Mutating a nanobody against a Paenibacillaceae peptidase

Our target was a peptidase from Paenibacillaceae: MRWHDCAGAYKAFFSLGSTCQTAHQLRRLGLRRIAGPLDWFISRNASDVSRLIRNRFNGLLDVNRLQVEGVDEMHYIVRDTGYNLESYHDFPLIQPWTDAYPDVARKLHRRAQALLSASASGPICFVRIGTSRSESLQLHQALSSIAPRGFRLLVINSNEDDYRIRHEDWGFPGIASVSIPRGFDWRGSDSAWWEIMRGFSVAAP

The starting binder was a 115-residue nanobody: QLQLVESGGGLVQAGGSMRLSCAASRNVRIYEVGWHRQAPGKQRELVAKIGVFDTYYADSVKGRFTISRDNTKNTVYLQMNSLKVEDTAVYYCAALKEGDEKTYWGQGTQVTVSS

Here is the predicted structure of the unmutated complex.
């Protein structure tokens, strides 16, 4: 469907990844009123996100599937091997990651339950960057299992060789796609995100 | 703190090739790493960038420069081919971790392209 046809008010907006850019921009634009479980992960594979959604987030950050990939200056780099998700910020080096784990897991469980609860009660706008046409169809099918009150999937990709916003109609109901200019860094283009999202709002409680 | 050390610069004739290296003190794969350059009297400009998923090249270097990353050596490379006199600059490596606000900079390496 066309991007313009998705504009309007939604109960909530949730990032489905693939990076921190999506949640960062939704927050900057005042659209992130509910924290989501994927906000601060790197979610490289959309089919793993689709499987996570079909599983209703069961097993997200399961301690038996975590692998410490290394450290940076401040944090452990942790991968969820079950869903191929990477965390760069959840496990500060001030303590062993295993000591931090119960609180991190509880936080993500709470955020997953908030997403599922919101999805059950009202129309949701789900947003993912870096997603192919075929991946978007898999995501939409998975989202249909948790969002019976209606939803839209917005897909945003970067123009590597172009400075324009390009709207694409992939011909799928409930999926809209746009290509936008690359930003300076992981945050993306503030002006492009404002332009594409200016017709979107969070519905009054 | 993340430390970045550039190397590989020097003098090269126009049409020649050169490879720059940016050695990072820690896991380079979690960083978005860019090569910037500053010619005398000009502003610093982004030349190439390798992110978590993708790469970027400035129009002035597309097809001539290639950015790459070796995660086992924590090093990012800039392969520069078909060099032109206008590529003469100090080249800086910059890194920004996904989700962070602070950019880390190297001290730079001089590239001089002679006619």
């Amino acid at each position: 469907m066309r991007w313009h046809d998705c504009a309007g008010a939604y109960k909530a907006f949730f990032s489905l990844g693939s990076t921190c850019q999506t949640a960062h921009q939704l927050r900057r634009l005042g659209l992130r009123r509910i924290a989501g479980p994927l906000d601060w992960f790197i979610s490289r594979n959309a089919s793993d996100v689709s499987r996570l959604i079909r599983n209703r987030f069961n097993g997200l950050l399961d301690v038996n599937r975590l692998q410490v990939e290394g450290v940076d200056e401040m944090h452990y780099i942790v991968r969820d091997t079950g869903y191929n998700l990477e965390s760069y910020h959840d496990f500060p080096l001030i303590q062993p990651w295993t000591d931090a784990y119960p609180d991190v897991a509880r936080k993500l469980h709470r955020r997953a339950q908030a997403l599922l609860s919101a999805s059950a009660s009202g129309p949701i706008c789900f947003v993912r960057i870096g997603t192919s046409r075929s991946e978007s169809l898999q995501l939409h099918q998975a989202l249909s299992s948790i969002a019976p009150r209606g939803f839209r999937l917005l897909v945003i990709n970067s123009n590597e060789d172009d400075y324009r916003i390009r709207h694409e109609d992939w011909g799928f109901p409930g999926i809209a796609s746009v290509s936008i200019p690359r930003g300076f860094d992981w945050r993306g283009s503030d002006s492009a995100w404002w332009e594409i999202m200016r017709g979107f709002s969070v519905a009054a409680p | 703190q993340l430390q970045l050390v550039e190397s590989g610069g020097g003098l090269v004739q126009a049409g020649g090739s050169m490879r720059l290296s940016c050695a990072a003190s820690r896991n380079v794969r979690i960083y978005e790493v860019g090569w910037h350059r500053q010619a005398p009297g000009k502003q610093r400009e982004l030349v190439a960038k390798i992110g978590v998923f993708d790469t970027y090249y400035a129009d002035s270097v597309k097809g001539r420069f290639t950015i790459s990353r070796d995660n086992t050596k924590n090093t990012v490379y800039l392969q520069m081919n078909s060099l032109k006199v206008e590529d003469t600059a100090v080249y800086y490596c910059a890194a920004l971790k996904e989700g962070d606000e602070k950019t880390y900079w190297g001290q730079g390496t001089q590239v001089t392209v002679s006619s």

The site lay mostly in the target's loops. It offered an acidic stretch around Asp72, packing surfaces at Ile42, Ile77 and Tyr88, and a loop carrying Arg182, Asp185, Trp186 and Arg187. Numbering runs sequentially along each chain, without an antibody scheme, and mutated residues always belong to the binder. All structures were predicted, and every effect came from comparing computed interfaces rather than from measurement.

1. We began with p.Phe53Leu/p.Asp100Ala. Phe53, in CDR2, lay against target Ser18, Thr19, Ile42 and Arg44, while Asp100, in CDR3, hydrogen-bonded to target His89. The predicted effect on binding was positive, and this mutant became the running best. Leu53 kept its partners except Ile42, and Ala100 retained only backbone bonds to target Trp186 and Arg187. These contacts did not explain the gain.

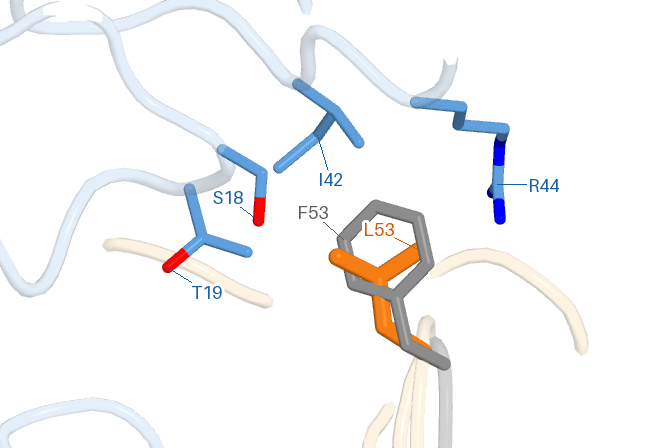
The p.Phe53Leu mutation beside target Ser18, Thr19, Ile42 and Arg44, with the old side chain gray, the new one orange and target residues blue. Throughout, dashed lines are the polar contacts of just the one model drawn; the text follows the consensus of the predictions, so the two can differ.

2. Next came p.Leu53Asp/p.Lys97Arg/p.Glu98Ile. Leu53 touched target Ser18, Thr19 and Arg44. In CDR3, Lys97 formed a salt bridge with target Asp72, and Glu98 hydrogen-bonded to target Thr19 and the Cys20 backbone. The computed consequence for complex formation was a large loss, so the running best stood. No reliable pose emerged. Isoleucine cannot make glutamate's side-chain hydrogen bonds, which may have contributed.

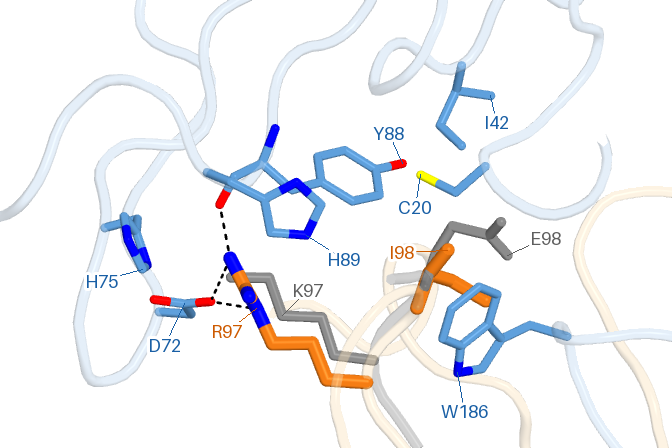
The p.Glu98Ile/p.Lys97Arg mutations among target Cys20, Asp72, Tyr88 and His89.

3. The mutation p.Glu32Leu replaced a CDR1 glutamate that rested against target Asp185 and Trp186 and hydrogen-bonded to the Trp186 backbone. Modelled in complex, the mutant seemed a much weaker binder and was dropped. Leu32 touched only Asp185. Removing an acid from beside another acid might have looked helpful, but the hold on Trp186 apparently outweighed any repulsion.

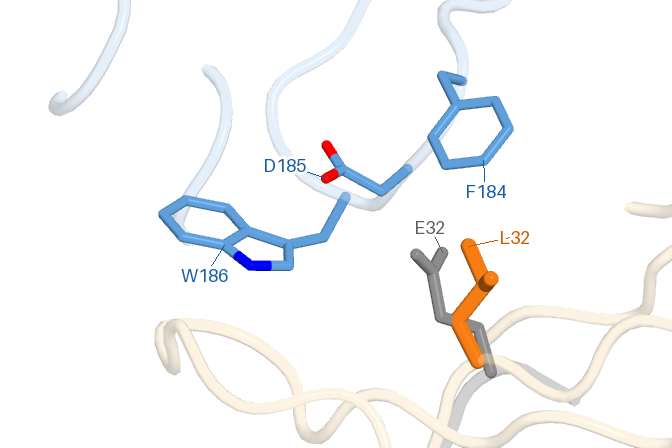
The p.Glu32Leu mutation beside target Phe184, Asp185 and Trp186.

4. Then came p.Val28Ile/p.Ile30Phe/p.Ala100Asp. In CDR1, Val28 had no lasting contact and Ile30 met target Asp72, Ile77 and Tyr88; Ala100 bonded through its backbone. With these mutations applied, predicted binding went up, giving a new running best. Phe30 traded Asp72 for target Ile42 and Glu86, Asp100 recovered its bond to target His89, and Ile28 remained unengaged. Broader packing or the restored bond could have helped, but neither was tested alone.

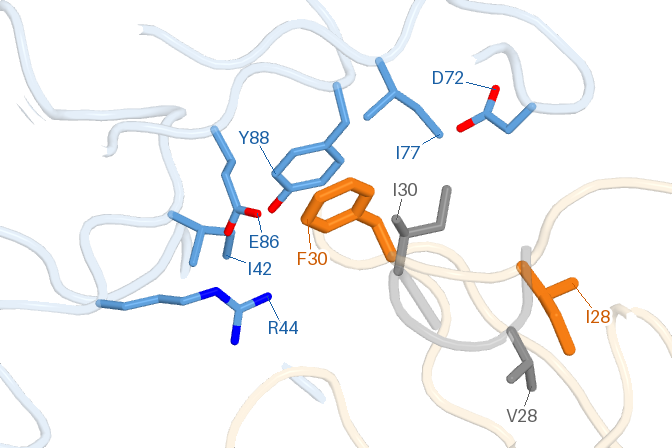
The p.Ile30Phe/p.Val28Ile mutations with target Ile42, Ile77, Glu86 and Tyr88.

5. The mutant p.Arg29Lys/p.Lys97Asn/p.Gly99Lys altered CDR1 and CDR3. Arg29 had paired with target Glu69 and Glu86, Lys97 with target Asp72, and Gly99 had grazed target His89 and Trp186. According to the model, the combination likely diminished binding greatly, and it was discarded. The binder could not be placed with confidence, perhaps because asparagine lacked the charge for Asp72, or because lysine crowded the glycine's space.

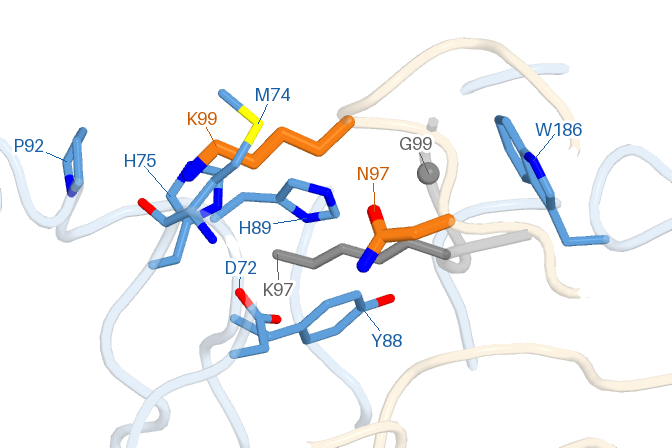
The p.Lys97Asn/p.Gly99Lys mutations, laid onto the earlier design's pose, near target Asp72, His89 and Trp186.

6. Now consider p.Lys97Arg/p.Asp100Ser. Besides its salt bridge, Lys97 hydrogen-bonded to target His75 and the Tyr88 backbone; Asp100 bonded to target His89. The effect on computed binding was negative, and the running best stayed. Arg97 preserved those bonds and also reached target Met74, while Ser100 lost the His89 bond. Since an earlier winner had also lacked that bond, arginine's bulkier tip was a plausible, though unproven, cause.

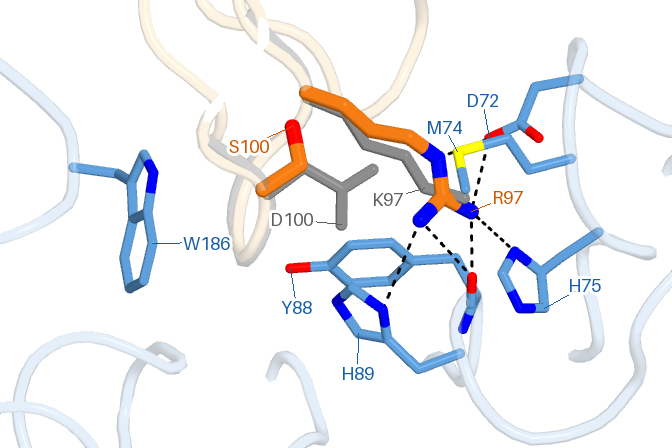
The p.Lys97Arg/p.Asp100Ser mutations among target Asp72, Met74, His75 and His89.

7. In p.Tyr31Phe/p.Gly99Phe, phenylalanines replaced a CDR1 tyrosine lying against target Asp72 and the glycine brushing target His89 and Trp186. The predicted result was a large loss in complex formation, and neither was kept. Phe31 still touched Asp72, and Phe99 pressed against target Trp40 and His89. The loop may have needed glycine's small size or flexibility, although the missing tyrosine hydroxyl could also have mattered.

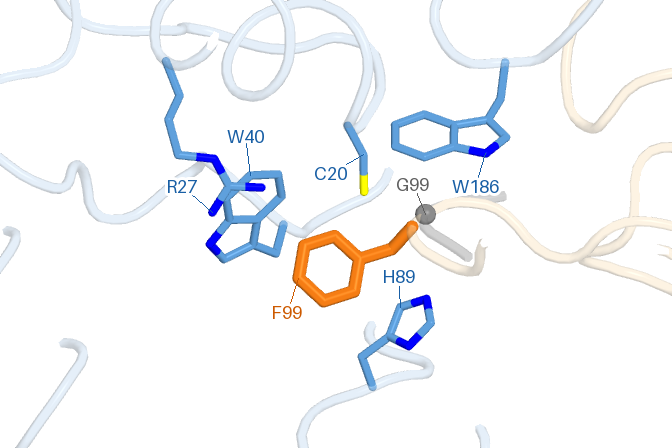
The p.Gly99Phe mutation beside target Trp40, His89 and Trp186.

8. We turned to p.Glu32Asn/p.Val52Asp. Glu32 held the backbone of target Trp186, while Val52, in CDR2, touched target Ile42 and bonded through its own backbone to target Arg44. As modelled, this appeared a far weaker binder and was set aside. No dependable pose was found. Putting a charge against isoleucine and shortening residue 32 could each have been costly.

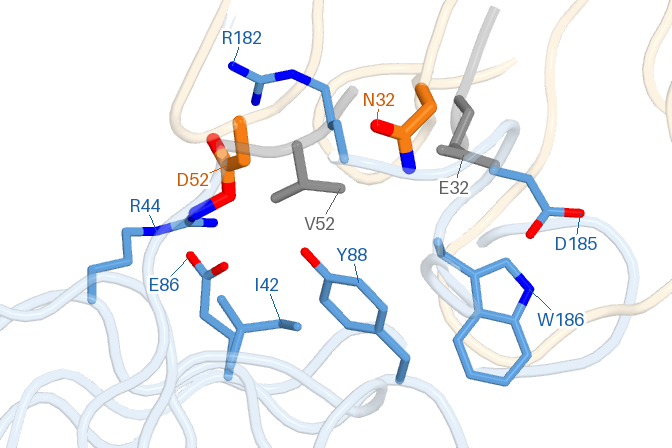
The p.Val52Asp/p.Glu32Asn mutations with target Ile42, Arg44, Asp185 and Trp186.

9. The mutation p.Leu96Asp changed a CDR3 leucine nestled against target Asp185 and Trp186. Once it was applied, expected binding fell sharply, so leucine stayed. Asp96 kept only Trp186, and a new salt bridge from binder Glu32 to target Arg182 did not compensate. Exchanging a hydrophobic surface for another acid near Asp185 probably cost packing and added repulsion.

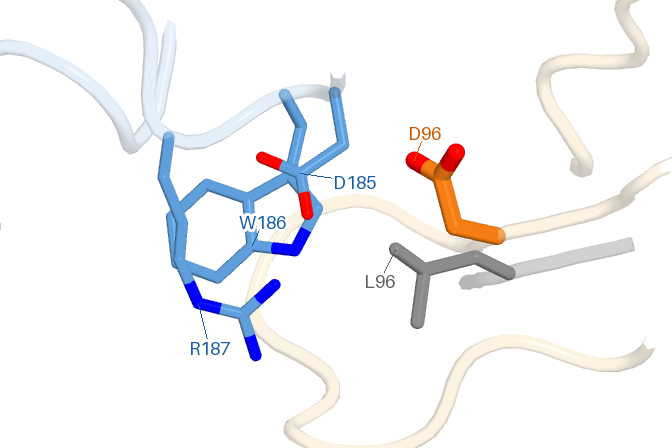
The p.Leu96Asp mutation beside target Asp185, Trp186 and Arg187.

10. With p.Lys97Asp/p.Glu101Tyr, both original CDR3 residues had formed salt bridges, Lys97 to target Asp72 and Glu101 to target Arg187. The model suggested greatly diminished binding, and the running best was unchanged. The pose was uncertain. Presumably Asp97 repelled Asp72, while tyrosine could not replace the ion pair with Arg187.

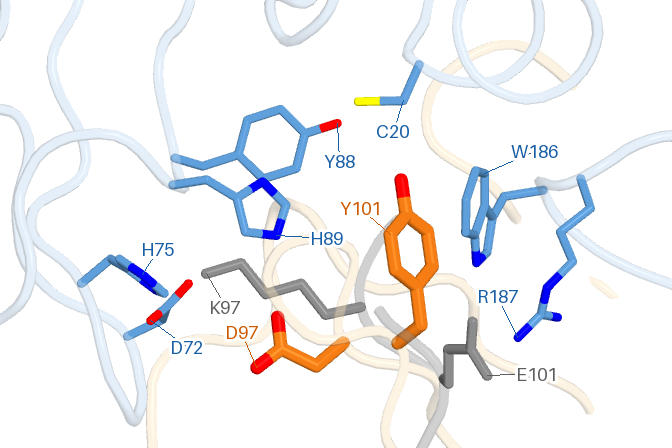
The p.Glu101Tyr/p.Lys97Asp mutations, laid onto the earlier design's pose, near target Asp72, His75 and Arg187.

11. The mutant p.Phe30Leu/p.Asp54Lys/p.Leu96Phe spanned all three CDRs. Phe30 had covered the patch around target Ile77 and Tyr88, Asp54 had paired with target Arg182, and Leu96 had met target Asp185 and Trp186. The predicted effect was strongly negative, and nothing was carried forward. Without a trustworthy pose, we could only suspect repulsion between Lys54 and Arg182, or excess bulk at position 96.

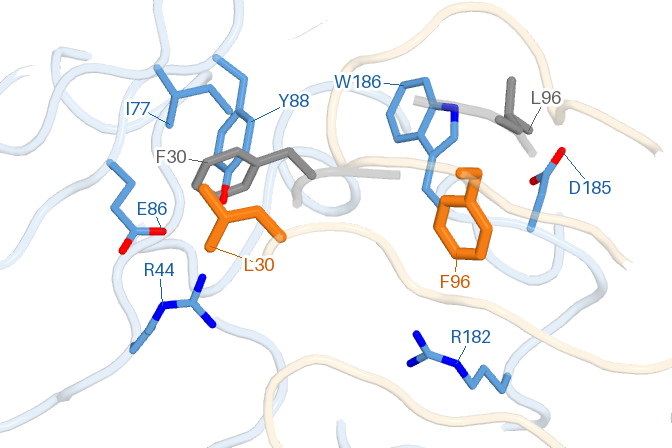
The p.Phe30Leu/p.Leu96Phe mutations with target Ile77, Tyr88, Asp185 and Trp186.

12. In p.Phe30Thr, a small polar residue replaced the ring lying on target Ile42, Ile77, Glu86 and Tyr88. The computed consequence for complex formation was a gain, making this the running best. Thr30 kept Ile77 and Tyr88 and hydrogen-bonded to target Asp72. Threonine probably suited this boundary by offering a methyl group to the hydrophobic patch and a hydroxyl to the acid.

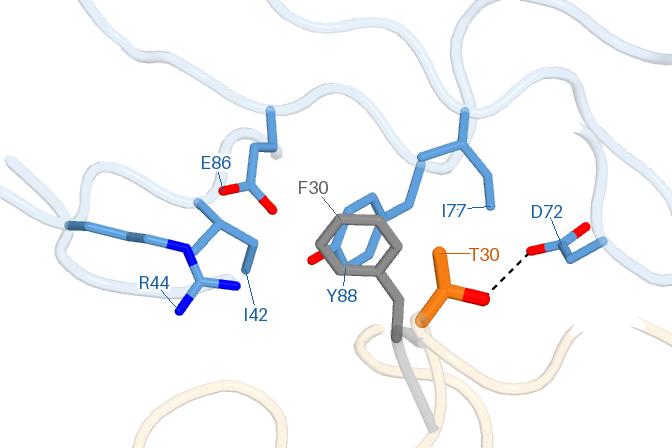
The p.Phe30Thr mutation among target Asp72, Ile77, Glu86 and Tyr88.

13. Next was p.Thr30Phe/p.Leu53Asp/p.Glu98Trp. Thr30 bonded to target Asp72, Leu53 now touched target Ser18, Thr19, Ile42 and Arg44, and Glu98 bonded to the backbone of target Cys20. In the modelled complex, this looked a much weaker binder and was rejected. The bonds from positions 30 and 98 to Asp72 and Cys20 vanished, and Asp53 kept only Arg44, now as a salt bridge. That new pair apparently could not offset the combined losses.

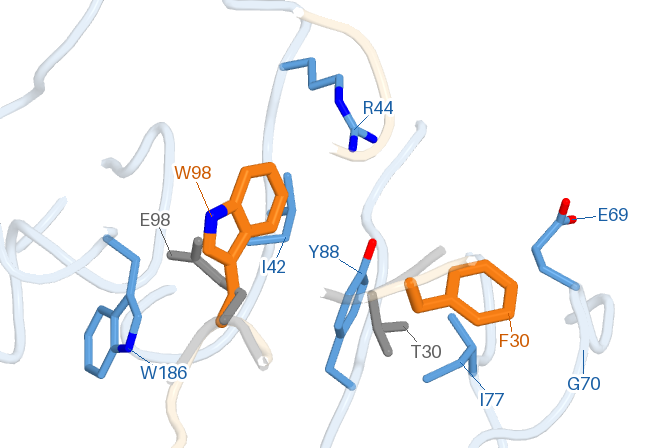
The p.Glu98Trp/p.Thr30Phe mutations with target Ile42, Ile77, Tyr88 and Trp186.

14. The mutant p.Thr30Arg/p.Asp54Tyr/p.Gly99Arg replaced the partners of target Asp72 and Arg182, plus the glycine skimming target Cys20, His89 and Trp186. With these changes, predicted binding dropped steeply, and the running best held. Arg30 paired with target Glu69 and Glu86 but approached target Arg44, Tyr54 merely leaned on Arg182, and Arg99 pressed against the glycine's neighbours and target Trp40. Repulsion, the lost salt bridge or crowding may have outweighed the additions.

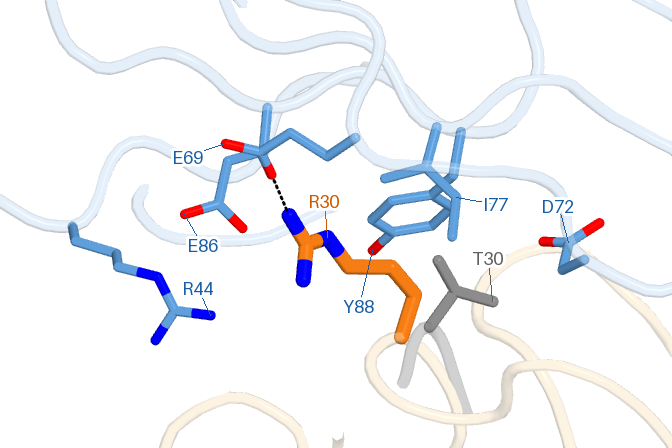
The p.Thr30Arg mutation among target Arg44, Glu69, Asp72 and Glu86.

15. Before p.Tyr31Val/p.Glu101Tyr, Tyr31 rested on target Asp72, and Glu101 by now only grazed target Arg187. By the model's account, binding likely weakened greatly, so both mutations were dropped. Val31 made no stable contact, while Tyr101 lay against target Trp186 and Arg187. Valine was perhaps too short, though the new tyrosine could have shared the blame.

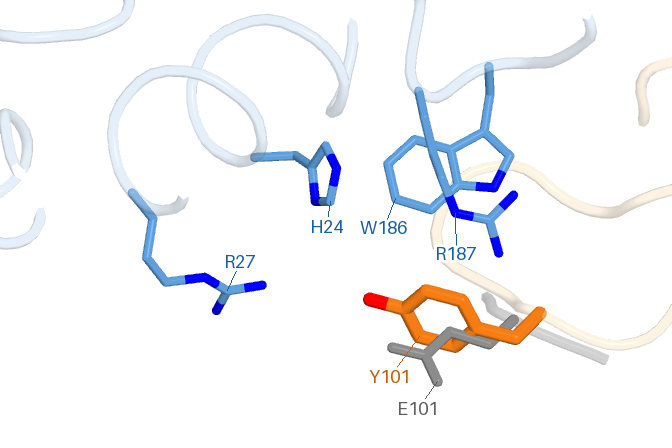
The p.Glu101Tyr mutation with target His24, Arg27, Trp186 and Arg187.

16. In p.Arg26Asn/p.Lys97Trp, the original CDR1 arginine touched target Glu73, and the lysine bonded to target Asp72, His75 and Tyr88. The computed effect on binding was strongly negative, leaving the running best in place. The model settled on no convincing pose. A bulky, uncharged tryptophan probably could not reproduce lysine's network, although its effect was not isolated.

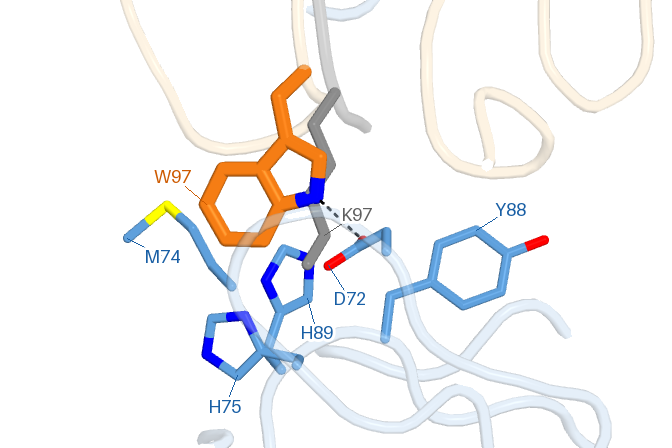
The p.Lys97Trp mutation among target Asp72, His75, Tyr88 and His89.

The best design overall was mutant 12, carrying p.Val28Ile/p.Ile30Thr/p.Phe53Leu and predicted to bind far better than the start: QLQLVESGGGLVQAGGSMRLSCAASRNIRTYEVGWHRQAPGKQRELVAKIGVLDTYYADSVKGRFTISRDNTKNTVYLQMNSLKVEDTAVYYCAALKEGDEKTYWGQGTQVTVSS

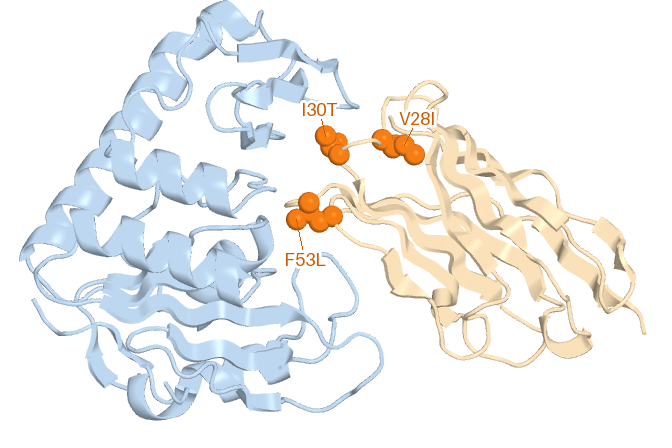
The final complex, with the target pale blue, the binder pale orange and side chains differing from the start as orange spheres.

So what did this target want? The clearest predictions, from single mutations, favored a small hydroxyl-bearing residue at binder position 30 beside target Asp72, glutamate at 32 reaching the backbone of target Trp186, and hydrophobic leucine at 96 against that same loop.

Combined mutants pointed less directly to keeping binder Lys97 for target Asp72 and His75, binder Glu98 for the target's Cys20 backbone, and binder Asp54 for target Arg182. They also favored tyrosine at binder position 31, aliphatic residues at 52 and 53, and glycine at 99. The predictions argued against acids at 52, 53 or 96, reversed charges in salt bridges, and extra bulk at 97 through 99, even where it added contacts.